# Mutating a minibinder against the flagellar assembly factor FliW

Target, bacterial FliW: MKIQTDYYGEVEYDQEDLVTISGGFFGFSDLTYYLPICLSEDEGSLLLMQSTEQPDIAFVVINPAFLSPDYSPILSQEELACLDVSDSGELSYYALCVIRNNYLENTVNMKCPLAINPKTRKGKQVILENPDYGYRHKISSFPGMLEPPNTDDRSDGYADTAEKKE

Starting binder: GRRELIELLRELARARLKAIYEEMGGGDEDARERYERALKDIERLFDVGDRSDDEEEIRDVVEFVEDILDRLERLARRRRR

The two are predicted to dock like this:
Amino acid sequence: MKIQTDYYGEVEYDQEDLVTISGGFFGFSDLTYYLPICLSEDEGSLLLMQSTEQPDIAFVVINPAFLSPDYSPILSQEELACLDVSDSGELSYYALCVIRNNYLENTVNMKCPLAINPKTRKGKQVILENPDYGYRHKISSFPGMLEPPNTDDRSDGYADTAEKKE
Amino acid sequence: GRRELIELLRELARARLKAIYEEMGGGDEDARERYERALKDIERLFDVGDRSDDEEEIRDVVEFVEDILDRLERLARRRRR
């Protein structure tokens, strides 16, 4: 199967590579099928979640455990049931990044992760109720992640390039 | 007060979303459904933020909503090309 992407042009993929995000990312609820593309060489800690339904839409996400190894979301019973699990520890988590020209200003949303059942590849973006997890943490503030992402998402439909801002 | 500011910010987000919907060709059913689902997501984010005593969290919610709206606005402008 093939899709057009802003970052990589045409990309071939197999159907089993897709993640299905129930209800989509917030604001993009009509887009549910995503292809994860590794942006980092180190075990896929940084991914581009490319919509297969809209080539202009992609989200940069990071596994929050690389930033904070004690990250332990607690989902509601309804959210767990939606994802066919009984415990929050059965899920994989990915946190949305905002990429800036100044990499010291890159942030991660630890409060609204994408939670994925790794067995079914079904996911859902959730809002965590733990007050310790915020919407905007500077990635540079975490001791394990002082280097900028090597790839940005500038061409995913004008994602966050700062050439015109200020 | 604080409650009045939050309601103003929520109303501004609604208005901005509506303007984006109209740029996307706001007369067709697919665009209307997309607008309504996006509105529900934004309202949910404000509702969760409104329960917080932390003023910094409200600011962060607004910025997250603005990031969503920025992405939607860029998508709307590209479709007009």

Every structure and binding outcome described here is a computational prediction, not a measurement.

## Tryptophan in place of Asp60, valine in place of Arg81

Assuming the binder acquires tryptophan in place of Asp60 and valine in place of Arg81, the complex is predicted to be less stable. Trp60 meets the target's Tyr135, as aspartate does, and position 81 makes no lasting contact either way. The binder's Glu57 loses its contact with that tyrosine, and its Leu75 leaves FliW's Gln54. The bulky indole may crowd its neighbours, though neither mutation is tested alone. The starting design remains the running best.

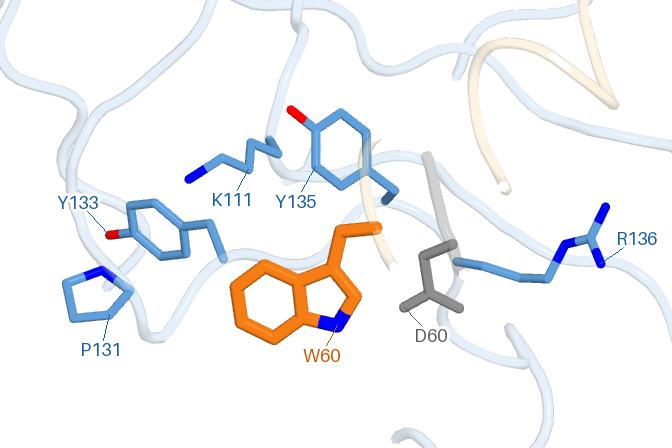
Tryptophan (orange) in place of Asp60 (gray), with the target's Tyr135 and Arg136 among the residues in blue. Here and below, any dashes link polar atoms that lie close in one sampled model; the text follows the consensus of the predictions, so the two can differ.

## Tryptophan in place of Phe64, serine in place of Asp67

The predicted affinity conferred by tryptophan in place of Phe64 and serine in place of Asp67 falls far short of the running best's. No reliable bound arrangement emerges. Phe64, on the binder's third helix, nestles among the target's Phe26, Cys112 and Tyr135, while Asp67 only grazes FliW's Val98. Tryptophan may be too large for that hydrophobic site, but serine could share the blame.

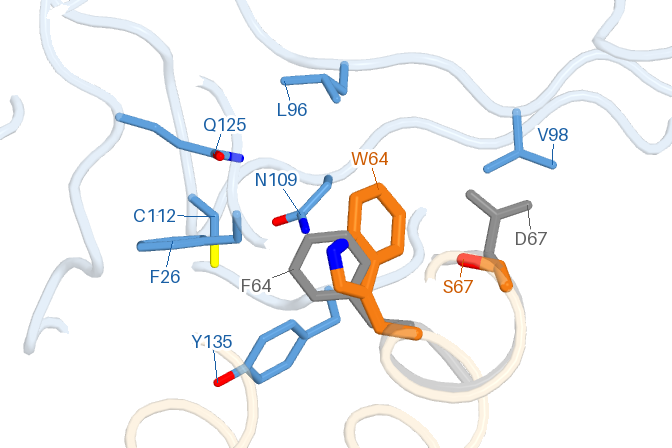
Tryptophan in place of Phe64 and serine in place of Asp67, near the target's Phe26, Val98, Cys112 and Tyr135.

## Asparagine in place of Asp41, tyrosine in place of Ile68

With asparagine in place of Asp41 and tyrosine in place of Ile68, the binder likely ranks far below the running best, and its placement is uncertain. Both original residues touch the target's Phe26, and Asp41, on the second helix, hydrogen-bonds to the backbone of FliW's Gly27. Removing the charge could weaken that bond, and tyrosine could crowd the loop.

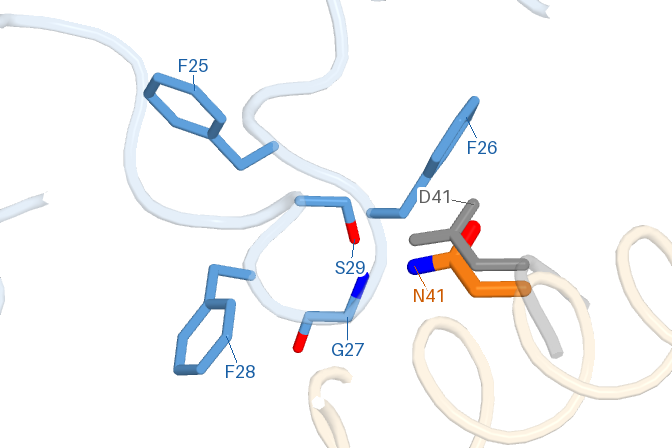
Asparagine in place of Asp41, with the variant laid onto the earlier design's pose beside the target's Phe26 and Gly27.

## Isoleucine in place of Glu57, leucine in place of Arg78

If the binder takes isoleucine in place of Glu57 and leucine in place of Arg78, the complex is expected to form less readily. The model settles on no dependable pose. Glu57 pairs with the target's Lys111 and touches its Tyr135, while Arg78 pairs with FliW's Asp6 and Asp56. Hydrocarbon side chains cannot keep these salt bridges, a plausible cause of the decline.

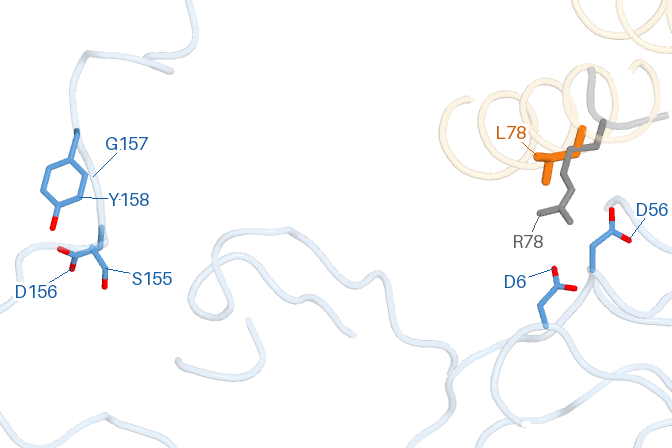
Leucine in place of Arg78, near the target's Asp6 and Asp56.

## Lysine in place of Arg71 and Arg78

Assuming the binder acquires lysine in place of both Arg71 and Arg78, the modelled complex is more stable. Lys71 preserves the contacts with the target's Phe28 and Phe59 and the hydrogen bond to its Ala58 backbone. Lys78 keeps the salt bridges to FliW's Asp6 and Asp56 and now also rests against the latter. Slimmer side chains with the same charge may fit more easily. Both mutations enter the running best.

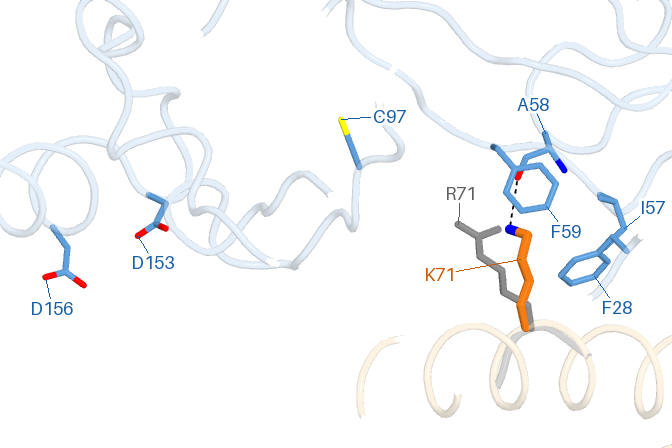
Lysine in place of Arg71, beside the target's Phe28, Ala58 and Phe59.

## Valine in place of Glu33, phenylalanine in place of Val48

The computed affinity conferred by valine in place of Glu33 and phenylalanine in place of Val48 trails that of the running best. Position 33 has no persistent partner before or after, and Phe48 touches the target's Ile127 just as valine does. Elsewhere, hydrogen bonds disappear between the binder's Arg37 and FliW's Ser29, and between the binder's Arg79 and FliW's Gln54. The local contacts do not explain the loss.

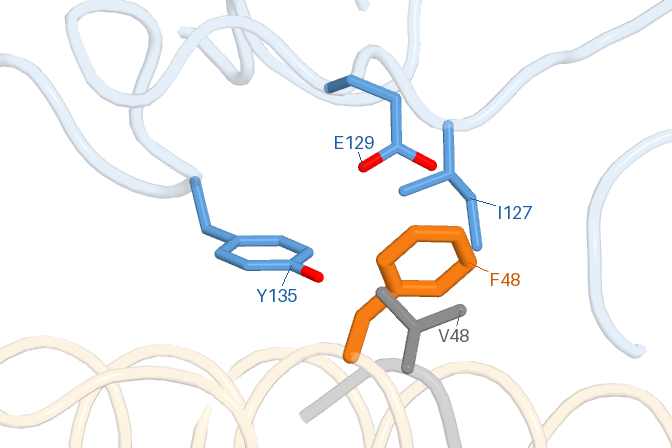
Phenylalanine in place of Val48, near the target's Ile127, Glu129 and Tyr135.

## Proline in place of Lys71, glutamine in place of Leu72

With proline in place of Lys71 and glutamine in place of Leu72, the binder likely ranks far below the running best. Its position on FliW becomes unclear. Both original side chains lie against the target's Phe28. Proline tends to disrupt helices and lacks lysine's reach to the target's Ala58 backbone, while glutamine puts a polar group against an aromatic ring. Either could be costly.

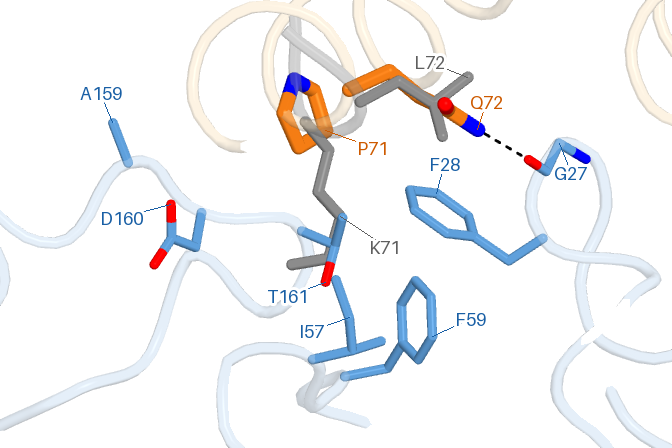
Proline in place of Lys71 and glutamine in place of Leu72, near the target's Phe28, Ile57 and Phe59.

## Phenylalanine in place of Val48

If the binder takes only phenylalanine in place of Val48, the complex is predicted to form about as readily. The ring simply inherits valine's contact with the target's Ile127. This suggests that the earlier paired loss comes from the binder's Val33, or from the combination. The running best keeps Val48.

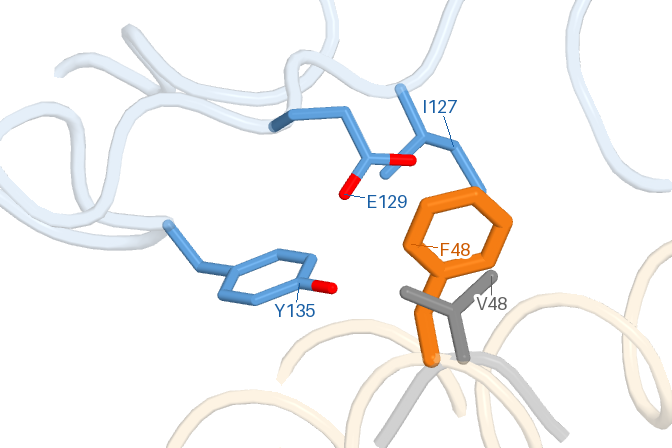
Phenylalanine in place of Val48, beside the target's Ile127.

## Alanine in place of Leu45, phenylalanine in place of Asp67

Assuming the binder acquires alanine in place of Leu45 and phenylalanine in place of Asp67, the complex is expected to be much less stable. No trustworthy pose is found. Leu45 reaches the target's Phe26 and Ile127, and Asp67 skims its Val98 and Arg100. Alanine may leave a hydrophobic gap, while phenylalanine adds bulk and removes a negative charge near that arginine.

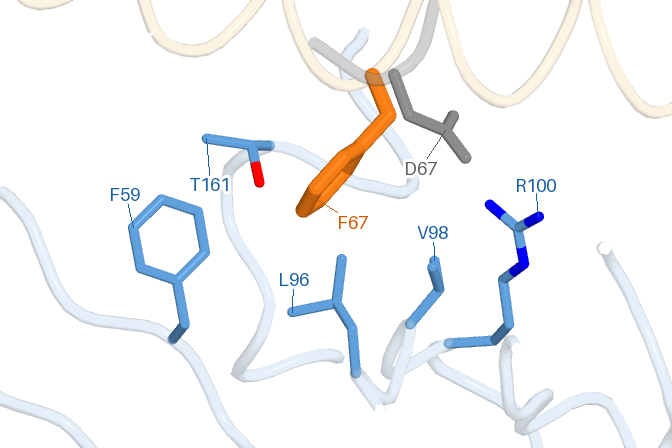
Phenylalanine in place of Asp67, near the target's Phe59, Val98 and Arg100.

## Arginine in place of Lys40

The predicted affinity conferred by arginine in place of Lys40 roughly equals that of the running best. Neither side chain engages FliW consistently and the charge is unchanged, so there is probably little to gain or lose. Lys40 stays.

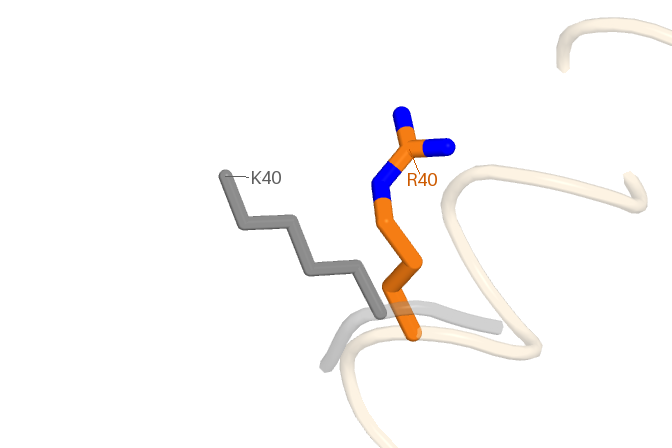
Arginine in place of Lys40, with no target residue close enough to be drawn.

## Glycine in place of Arg37, aspartate in place of Glu63

With glycine in place of Arg37 and aspartate in place of Glu63, the binder likely ranks far above the running best. Gly37 gives up a hydrogen bond to the target's Ser29 and only brushes it, while Asp63 retains the salt bridge to FliW's Arg136. The binder's Glu33 now touches the target's Asp30, and its Arg34 gains contact with the target's Phe28 and a hydrogen bond to Gln54 of FliW.

In exchange, the binder's Arg44 loses a salt bridge to the target's Glu79, and its Leu45 leaves the target's Phe26. Removing Arg37's bulk may let the second helix settle differently, although the two mutations cannot be separated. Both are carried forward.

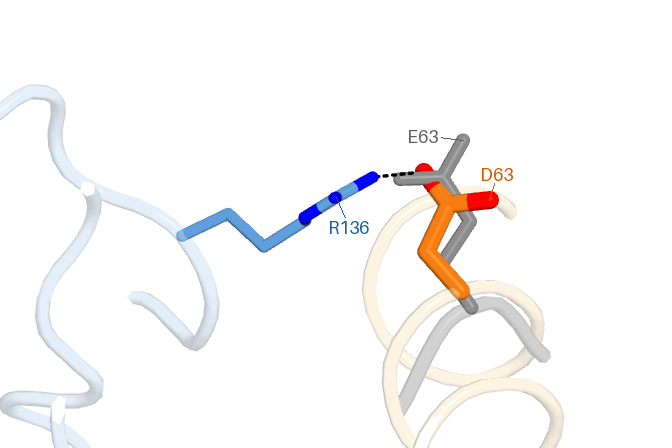
Aspartate in place of Glu63, beside the target's Arg136.

## Glutamate in place of Asp41

If the binder takes glutamate in place of Asp41, the complex is predicted to form far less readily. The bound geometry is left in doubt. The charge is the same, so length is the likely problem: an extra methylene may keep the carboxylate from fitting against the target's Phe26 and the backbone of its Gly27.

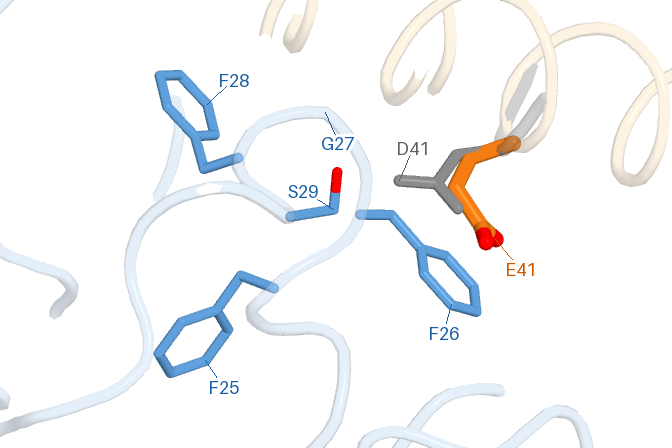
Glutamate in place of Asp41, beside the target's Phe26, Gly27 and Phe28.

## Glutamate in place of Asp60

Assuming the binder acquires glutamate in place of Asp60, the modelled complex is more stable. Glu60 keeps the contact with the target's Tyr135 and adds a hydrogen bond to its backbone. Here the extra methylene appears to supply reach that aspartate lacks. This variant becomes the running best.

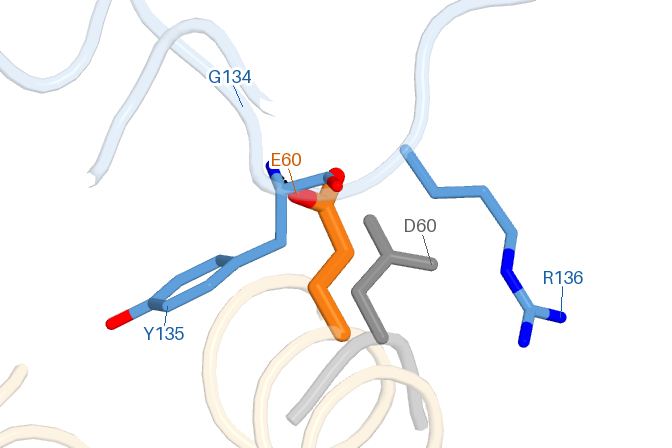
Glutamate in place of Asp60, near the target's Gly134, Tyr135 and Arg136.

## Phenylalanine in place of Val48, alanine in place of Arg74

The computed affinity conferred by phenylalanine in place of Val48 and alanine in place of Arg74 about matches that of the running best. Phe48 extends beyond the target's Ile127 to its Lys111 and Glu129, while Ala74 drops a marginal contact with FliW's Asp160. The binder's Leu45 regains the target's Phe26, but its Arg44 loses the target's Ile127. These exchanges seem to balance, and neither mutation is kept.

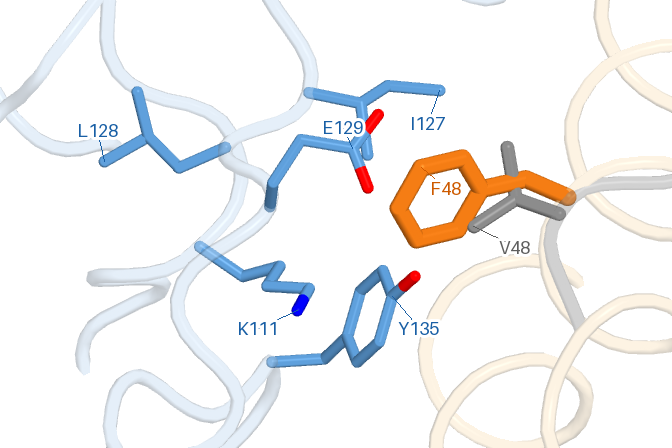
Phenylalanine in place of Val48, near the target's Lys111, Ile127 and Glu129.

## Histidine in place of Asp63

With histidine in place of Asp63, the binder likely ranks alongside the running best. His63 still touches and hydrogen-bonds to the target's Arg136, but the salt bridge is gone. The binder's Asp67 also loses its bridge to that arginine, and its Leu45 parts from FliW's Ile127. A polar contact appears sufficient at position 63, though the running best keeps aspartate.

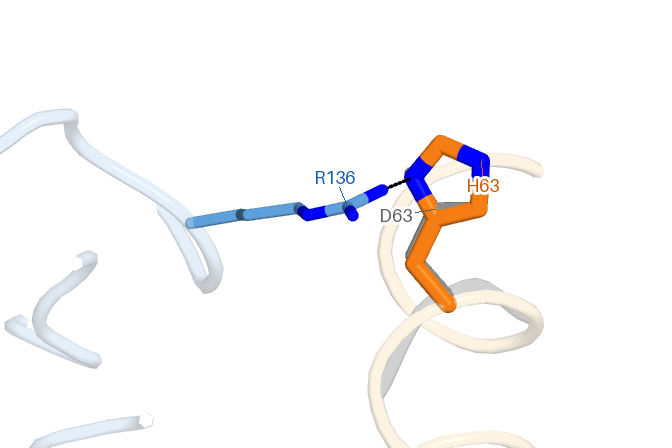
Histidine in place of Asp63, beside the target's Arg136.

## Serine in place of Ala38, aspartate in place of Glu60

If the binder takes serine in place of Ala38 and aspartate in place of Glu60, the complex is expected to form far less readily. Ser38 stays against the target's Gly27 and adds a hydrogen bond to its backbone, while Asp60 forfeits the backbone bond to FliW's Tyr135. The reversal at position 60 undoes an earlier gain, and the size of the drop suggests that serine costs something too, despite its new bond.

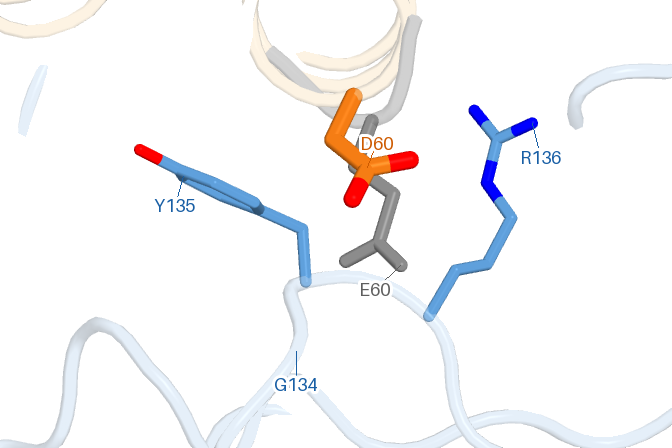
Aspartate in place of Glu60, near the target's Gly134, Tyr135 and Arg136.

## What FliW wants from a binder

The best design overall carries Gly37, Glu60, Asp63, Lys71 and Lys78. It is predicted to bind far better than the starting design, with a confidently modelled interface.

Final binder: GRRELIELLRELARARLKAIYEEMGGGDEDARERYEGALKDIERLFDVGDRSDDEEEIREVVDFVEDILDKLERLARKRRR

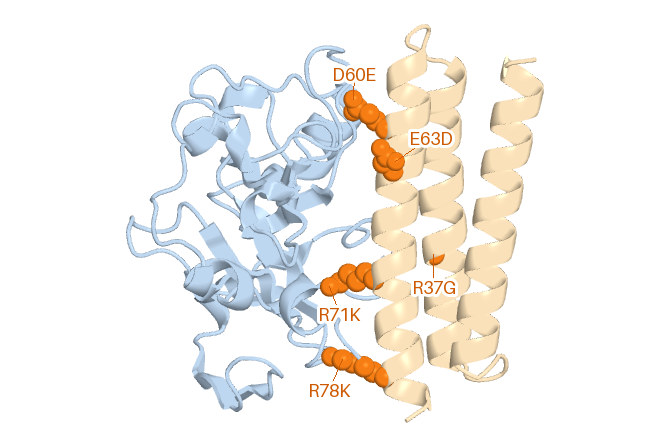
The final complex, with FliW in pale blue, the binder in pale orange and the side chains that differ from the start as orange spheres.

The predictions favor a hydrophobic face spanning the binder's second and third helices. Its Phe64 and Ile68 cover the target's Phe26, its Leu72 and Leu75 meet the target's Phe28, and its Leu45 and Val48 meet the target's Ile127. Lys71 on the binder lies along FliW's Phe28 and Phe59 and bonds to the target's Ala58 backbone.

Around that face, the predictions favor polar side chains of the right length: aspartate at binder position 41 for the target's Gly27 backbone, and glutamate at position 60 for its Tyr135 backbone. The binder's Glu57, Asp63 and Asp67 complement FliW's Lys111, Arg136 and Arg100, and its Arg34 pairs with the target's Asp30. Gly37 and Lys78 each arrive in a favorable pair of mutations, but neither holds a steady contact in the final model.

Binder positions 40, 48 and 63 tolerate the substitutions tried alone. The clearest change to avoid is lengthening Asp41. Paired mutations also argue, less directly, against larger aromatics at 64 or 68, shrinking Leu45, serine at 38, proline at 71, glutamine at 72, and replacing the charges at 57 and 78 with hydrophobic groups.